# Editing a helical minibinder against a putative ssDNA binding protein

The target, a putative ssDNA binding protein or one domain of it: MILSVTGHRPNKLGGYSIEAYSKLLVLATDQLSQLMPEKVLTGMALGWDTAIAEACFNLGIPFIACIPFRGQEKLWPQQSQDKYDNLVSNAAEVVIVSSGGYSASKMNKRNRYMVDNSDKVLALWDGTQGGTGNCVAYATIKNKTSINCYGDFKNV

The starting minibinder, 64 residues long: QSFIEEFEEKFDELVKSSDKEEMFQKFVEELEKLRKDINDEDYEAAFEFIEKLEDYMMEYEENQ

Here is the predicted structure of the unmutated complex.
């Protein structure tokens, strides 16, 4: 089974601390251990996407870094850019979905690419409007099962 | 330290704009220049706002 992921950025997941990130990594590891996907597509955004990539690496699950455009990370704090570079270097494949510069529409296009090339979606979504909600809605339109682990996140 | 106030003003201008994508791209260019001139600790305080703006733009683009 090929899994794609979508989820909130750190501002909705308890912030940018090591403690907040550790909860995401624990949850990602638990979810991937239950689902046992053949491979994972992640958008490499901060928050859920990053925790999934790290959990994949630790578990030996191949992941594909689906990058919306070169330089997605260029506005991030330096420590976050360094982590991104390290995780991307461990990806089984790197796909740059769009050419040109920074654009929100390219981020949505990257999410549609991931849904189109996967069997299921693992979401970390609190139900609010935004990019994660867009991605889950698209998965529904494409008849792809989405699994929302936000309930489990609240218990970590 | 007034970056939060500047970002809030830019966000308000963008929400009211008819050319949201163009305005967003100009804002990103300004932030890229600003990023080079400030330390990580000062920048992190504003980065949450940048992520909120990105999420707004993704929702706006999807509903067009």
């Amino acid at each position: 089974m090929i899994l794609s992921v979508t989820g909130h950025r750190p501002n909705k997941l308890g912030g940018y601390s090591i403690e907040a990130y550790s909860k995401l990594l624990v949850l990602a590891t638990d979810q991937l251990s239950q689902l046992m996907p053949e491979k994972v597509l992640t958008g490499m955004a901060l928050g859920w996407d990053t925790a999934i990539a790290e959990a994949c690496f630790n578990l030996g699950i191949p992941f594909i870094a689906c990058i919306p455009f070169r330089g997605q990370e260029k506005l991030w704090p330096q420590q976050s850019q360094d982590k991104y570079d390290n995780l991307v270097s461990n990806a089984a494949e790197v796909v740059i979905v769009s050419s040109g510069g920074y654009s929100a529409s390219k981020m949505n296009k990257r999410n549609r690419y991931m849904v189109d090339n996967s069997d299921k979606v693992l979401a970390l979504w609190d139900g609010t409007q935004g990019g994660t909600g867009n991605c889950v809605a698209y998965a529904t339109i494409k008849n792809k099962t989405s699994i929302n682990c936000y309930g489990d996140f609240k218990n970590v | 330290q007034s970056f939060i106030e500047e970002f809030e003003e830019k966000f308000d201008e963008l929400v009211k704009s008819s050319d949201k994508e163009e305005m967003f791209q100009k804002f990103v260019e300004e932030l890229e220049k600003l990023r080079k001139d400030i330390n990580d600790e000062d920048y992190e305080a504003a980065f949450e706002f940048i992520e909120k703006l990105e999420d707004y733009m993704m929702e706006y683009e999807e509903n067009q």

The site combines a nonpolar patch (L46, L75, W76, P77) with a polar region around R9, N11 and Y16. Y102 and M107 offer more nonpolar surface, beside N108, R112, N134 and the Q129–G131 loop. The binder lays helix 2 against the target's K74, L75 and Y102, while helix 3 runs from the patch to R112.

Nothing here is measured: every structure and outcome is a prediction. Each design is compared with the parent, the best design up to that point, and only a design that ranks higher passes its edits on.

## Helix 3 and the target's R9

E51Y+K52D+E61T ranks lower than the starting design. The binder's E51 lies against the target's R9 and Y16, hydrogen-bonding to the latter. Tyrosine stays by R9 but exchanges Y16 for L46 and a bond to W76. Binder D52 and T61 gain hydrogen bonds to the target's N11 and N108, so new bonds alone are not enough. Removing an acid beside an arginine may be the cost.

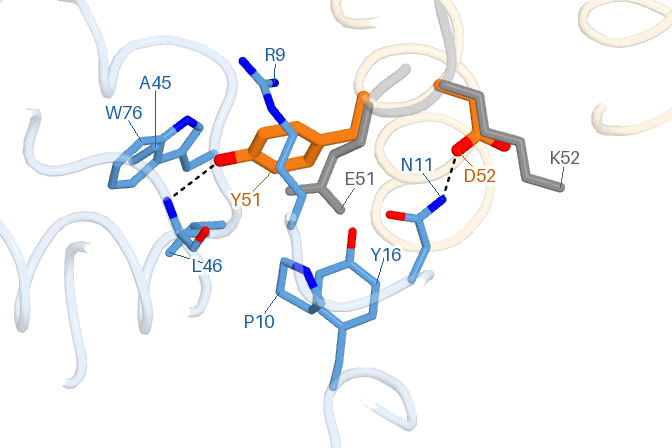
E51Y and K52D near the target's R9, N11, Y16 and W76, with old side chains gray, new ones orange and target residues blue. In every panel, a dashed line is a polar contact in that particular model; some don't hold up in repeat predictions, and the text doesn't count them.

Y43V+E51Y+D55W is predicted to destabilize the complex greatly. No reliable pose emerges, so only the parent offers clues. There, binder Y43 rests on the target's L75 and bonds to its backbone, which a valine side chain cannot do. Binder D55 fits against the target's G130 and G131, where tryptophan may be too bulky.

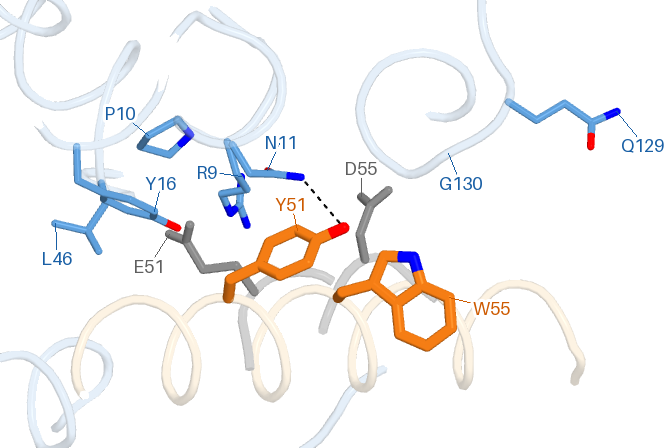
E51Y and D55W beside the target's R9, Y16, Q129 and G130.

E22K+K52S+E54I+E61D ranks far higher and becomes the parent. Binder E54 hydrogen-bonds to the target's Y102, whereas isoleucine lies against R9 and M107, a reasonable match for their long, largely nonpolar stems. Binder D61 keeps the contact with target S105 and adds a bond to N108. Position 22 stays off the target, and 52 still only grazes its N11. Meanwhile binder E51 gives up its bond to Y16 and forms a salt bridge with R9. The gain belongs to the edits as a set.

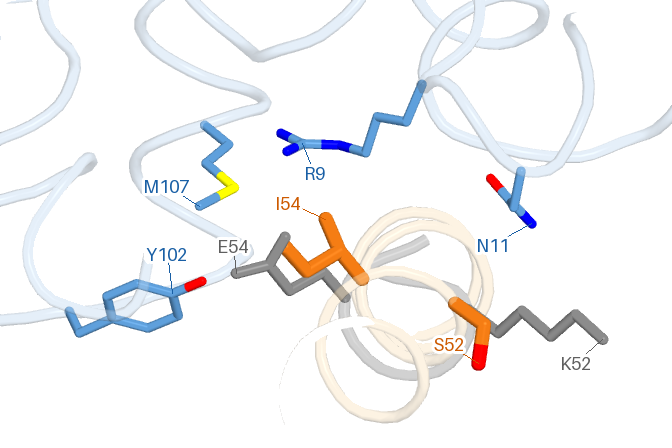
E54I and K52S with the target's R9, N11, Y102 and M107.

## Around the target's M107 and the glycine loop

With E21P+E51D+M58E+E62A, the design ranks far lower, and its placement is uncertain. In the parent, binder M58 covers the target's A104, M107 and N108, while E51 and E62 pair with its R9 and R112. Shortening one acid, removing the other and charging a nonpolar contact could each hurt. So could proline in helix 2, although E21 itself hardly reaches the target.

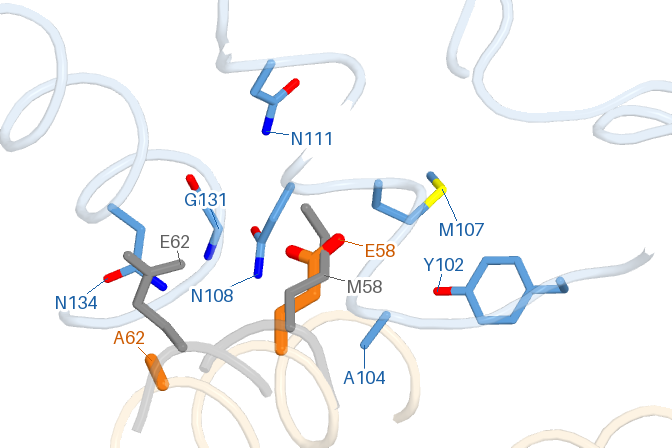
M58E and E62A among the target's A104, M107, N108 and N134.

E21Y+Y43I+D55Q also ranks far lower, without a trustworthy model of the complex. Isoleucine is nonpolar, but has neither the reach nor the hydroxyl that binder Y43 offers the target's L75. Glutamine lengthens and neutralizes the binder side chain next to target G130, and tyrosine adds bulk at the edge of the site.

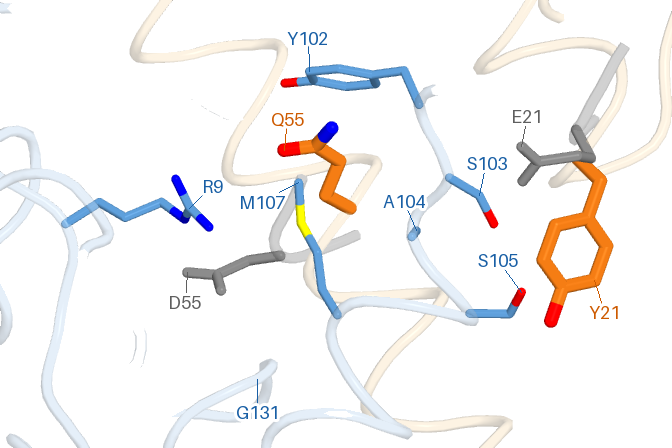
D55Q and E21Y, laid onto the parent's pose, near the target's R9, Y102, A104 and G131.

A large destabilization is predicted for Q25M+I54V+E59R, which cannot be placed with confidence. Methionine cannot reproduce the side-chain hydrogen bonding of binder Q25, which meets the backbone of target Y102. Valine offers less surface to the target's R9 and M107, and arginine reverses the charge beside its Q129. Their separate effects are unknown.

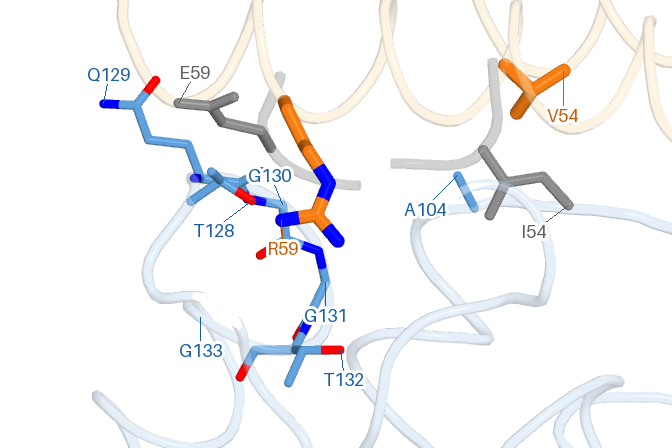
E59R and I54V, laid onto the parent's pose, by the target's A104 and T128–G133 loop.

## The target's L75 patch

V28I+R35K+F47M+E51D falls far lower in rank, and its binding mode is unresolved. The parent's F47 spans the target's Y16, L46, L75, W76 and P77, a broad surface that flexible methionine may fill less well than a ring. The other edits are conservative, but all alter contacts: binder V28 touches target L75 and Y102, R35 bonds to the K74–W76 backbone, and E51 pairs with R9.

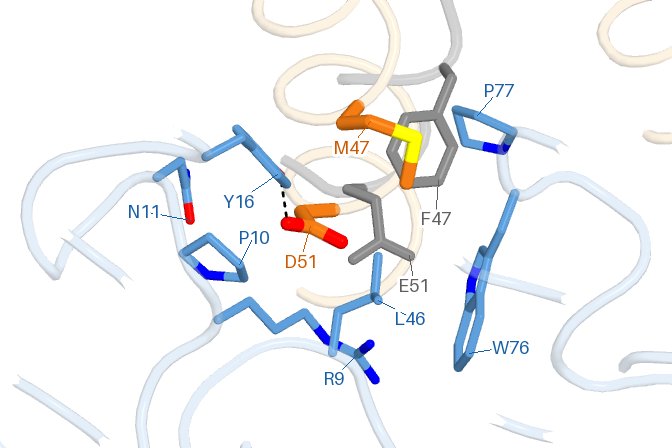
F47M and E51D with the target's R9, Y16, L46, W76 and P77.

Y43G+F47I+E59D is predicted to destabilize the complex strongly. Here the model shows what goes missing. Glycine loses Y43's hold on the target's L75, and isoleucine at 47 retains only W76 and P77. Binder residue 59 shifts from target Q129 to G130. Uncovering the patch seems the likeliest cause, though glycine may also loosen the helix.

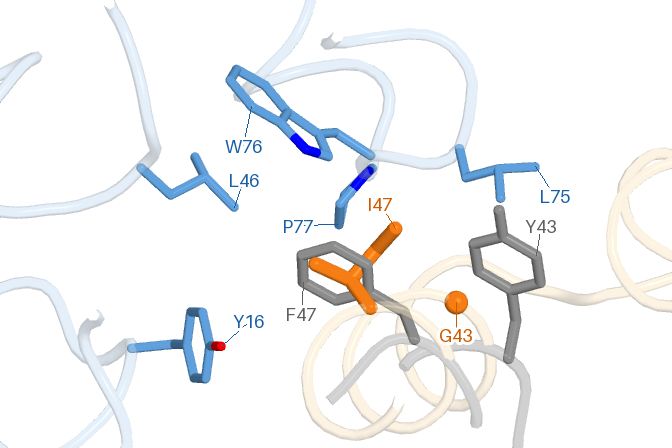
F47I and Y43G over the target's Y16, L46, L75, W76 and P77.

R35K+I50F+Y60W ranks higher and is carried forward as the parent. Binder I50 only brushes the target's L75 and Y102, whereas phenylalanine sits against both, plausibly filling a gap between them. Binder K35 keeps arginine's bonds to the backbone of target K74 and W76, though not L75, and position 60 stays clear of the interface. Binder E51 also regains its bond to target Y16. F50 is the natural explanation, but it is not tested alone.

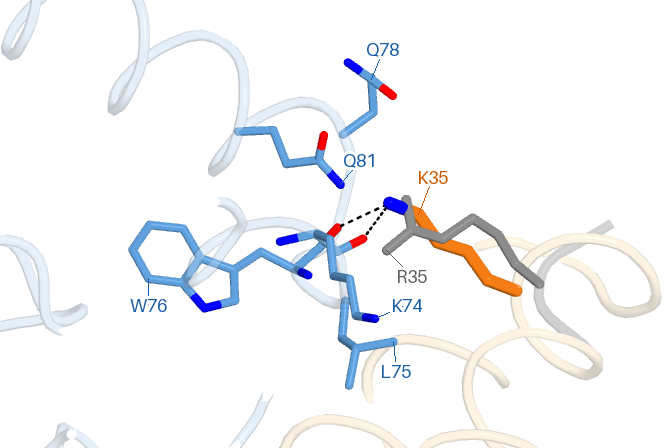
R35K beside the target's K74, L75, W76 and Q78.

## Binder position 47 and the acids of helix 3

S2T+F47L+E51D+E62A ranks far lower, with no dependable pose. Binder S2 has no lasting contact with the target, so suspicion falls on the other edits. They shrink the side chain over the patch, shorten the partner of target R9, and remove the carboxylate that engages its N108 and R112.

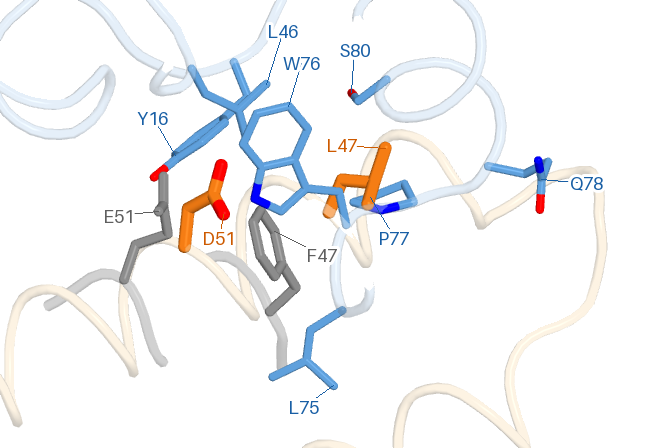
F47L and E51D, laid onto the parent's pose, near the target's Y16, L46, W76 and P77.

For F47L+E51D+M58E+E62A, the prediction is again a large destabilization. Binder L47 keeps the target's L75 and P77 but loses L46 and W76. D51 no longer forms a salt bridge with target R9, and A62 keeps only a contact with N134. Binder E58 leaves target A104, pairs with R9 and bonds to the G131 backbone, but these additions evidently do not cover the losses.

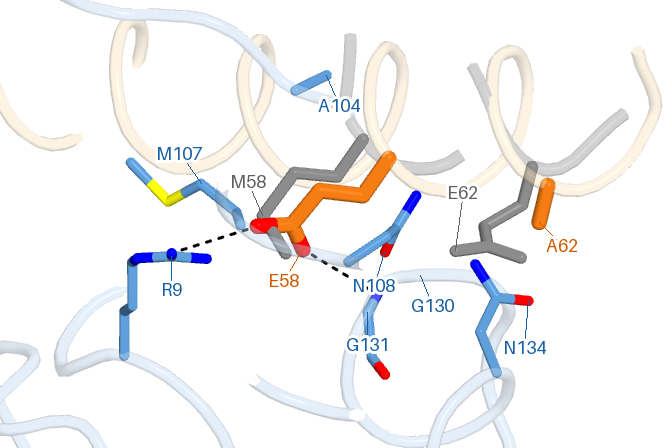
M58E and E62A near the target's R9, M107, N108, G131 and N134.

S2T+D40L+F47L likewise lands far lower than the parent. Binder T2 stays away from the target and L40 gains a contact with its P77, but L47 reaches only Y16 and P77, abandoning L46, L75 and W76. Binder D55 also loses the salt bridge it has with target R9 in the parent. Since E51 and E62 are unedited here, the case for a ring at 47 grows stronger.

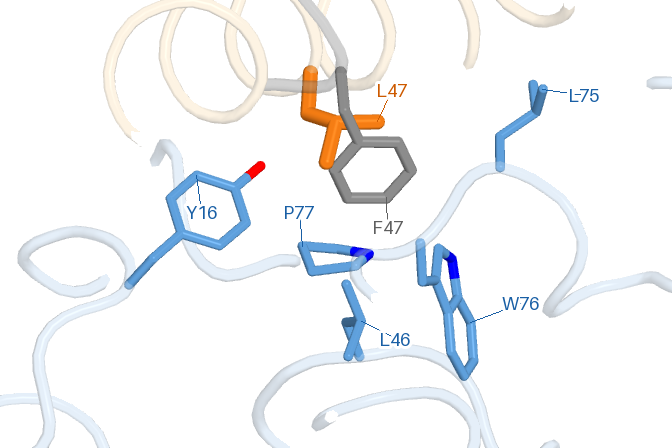
F47L against the target's Y16, L46, L75, W76 and P77.

## From the target's L75 to R112

Y43A+F50M+E59S is predicted to destabilize the complex. Alanine at 43 makes no lasting contact, and methionine at 50 keeps the target's L75 but not Y102. Binder L31 and F47 also slip off L75, suggesting that the side chains around it support one another. Serine at 59 loses glutamate's contact with target Q129 and its bond to N134.

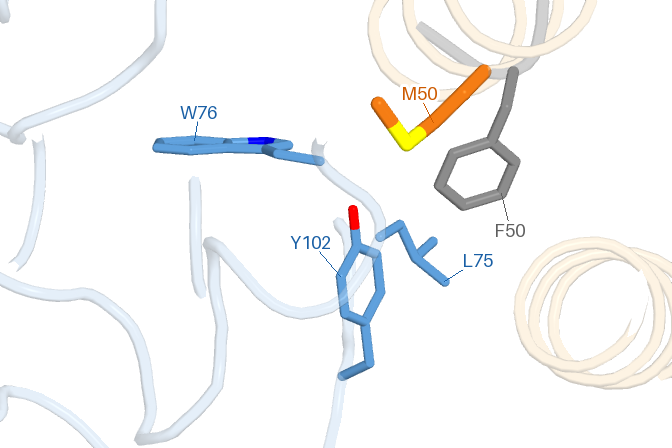
F50M with the target's L75, W76 and Y102.

The design with E48M+E51D+E59Y+E62A ranks lower. Binder M48 preserves the contact with target Y16, and D51 this time keeps both the R9 salt bridge and the Y16 bond. Binder Y59 trades a bond to target N134 for one to Q129. The clearest losses are the hold of position 62 on target N108 and R112, and the salt bridge from binder D55 to R9, so weaker charge pairing is a plausible cause.

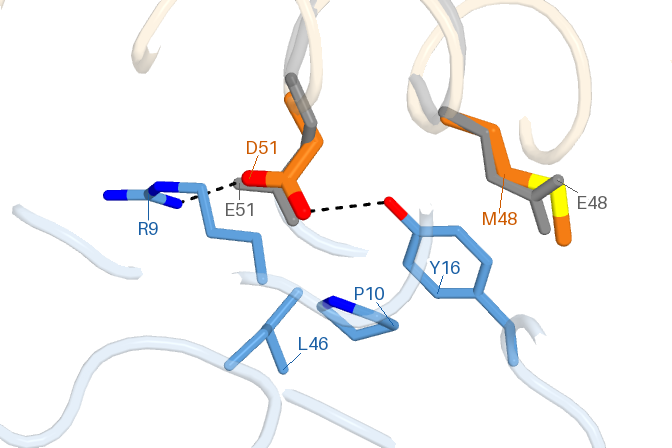
E51D and E48M near the target's R9, P10, Y16 and L46.

Q25R+K35Y+S52K comes out lower in rank. Binder R25 loses the bond to the backbone of target Y102, and K52 loses the one the parent's serine makes to N11. Tyrosine at 35 touches and bonds to target L75 but gives up the K74 and W76 backbone. That stretch probably suits a flexible, positively charged donor better than a rigid ring.

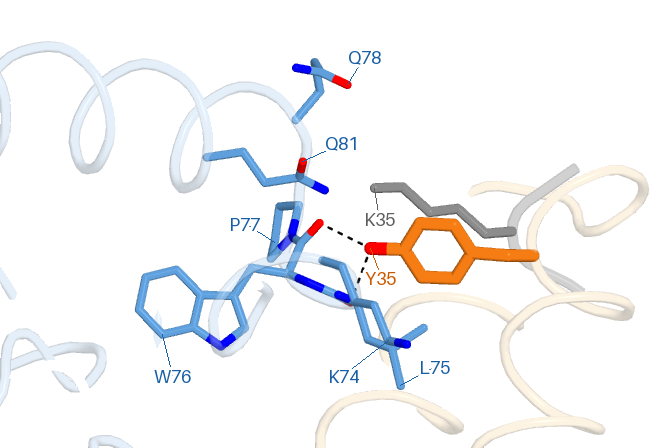
K35Y alongside the target's K74, L75, W76 and P77.

V28I+L31M+Y43K+E62D is predicted to destabilize the complex substantially. Binder I28 and M31 both touch the target's L75, and D62 still engages N108, R112 and N134. However, K43 makes no lasting contact, binder F47 leaves L75, and F24 leaves target Y102. Loss of the tyrosine is the leading suspect, though the helix 2 edits may contribute.

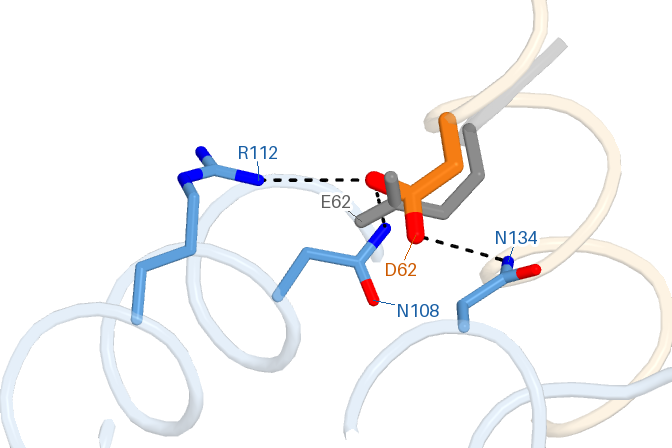
E62D with the target's N108, R112 and N134.

## The whole interface

The best design carries E22K+R35K+I50F+K52S+E54I+Y60W+E61D. It ranks far higher than the start, and its interface is predicted with confidence.

Its sequence: QSFIEEFEEKFDELVKSSDKEKMFQKFVEELEKLKKDINDEDYEAAFEFFESLIDYMMEWDENQ

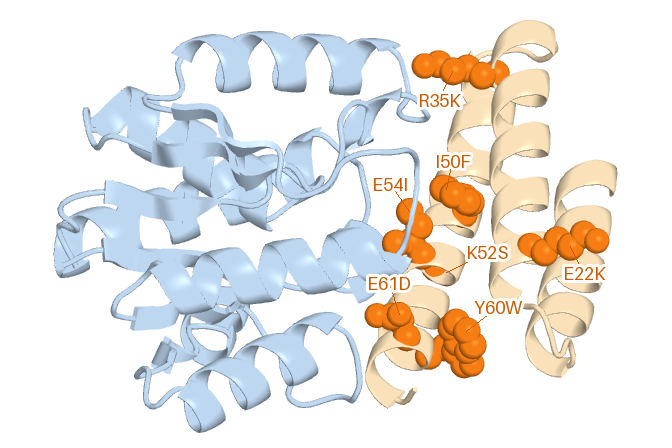
The final complex, with the target pale blue, the binder pale orange and side chains that differ from the start as orange spheres.

The predictions favor an aromatic core on the binder: Y43 on the target's L75, F47 across L46 and L75–P77, and F50 between L75 and Y102. Nonpolar I54 and M58 extend that surface to target M107. Around it, they favor hydrogen-bond donors at binder 25 and 35 for the target's backbone, and a small polar residue at 52 by N11. Acids suit binder 51 and 55 facing target R9, 59 facing N134, and 61 and 62 facing N108, with 62 also reaching R112.

The changes to avoid are non-aromatic replacements at binder 43, 47 or 50 and removal of the acids that face the target's arginines. Every design with such a change ranks lower, even when it gains contacts elsewhere. Because the edits always come in groups, these preferences are inferences, best supported at 43 and 47, where several different replacements point the same way.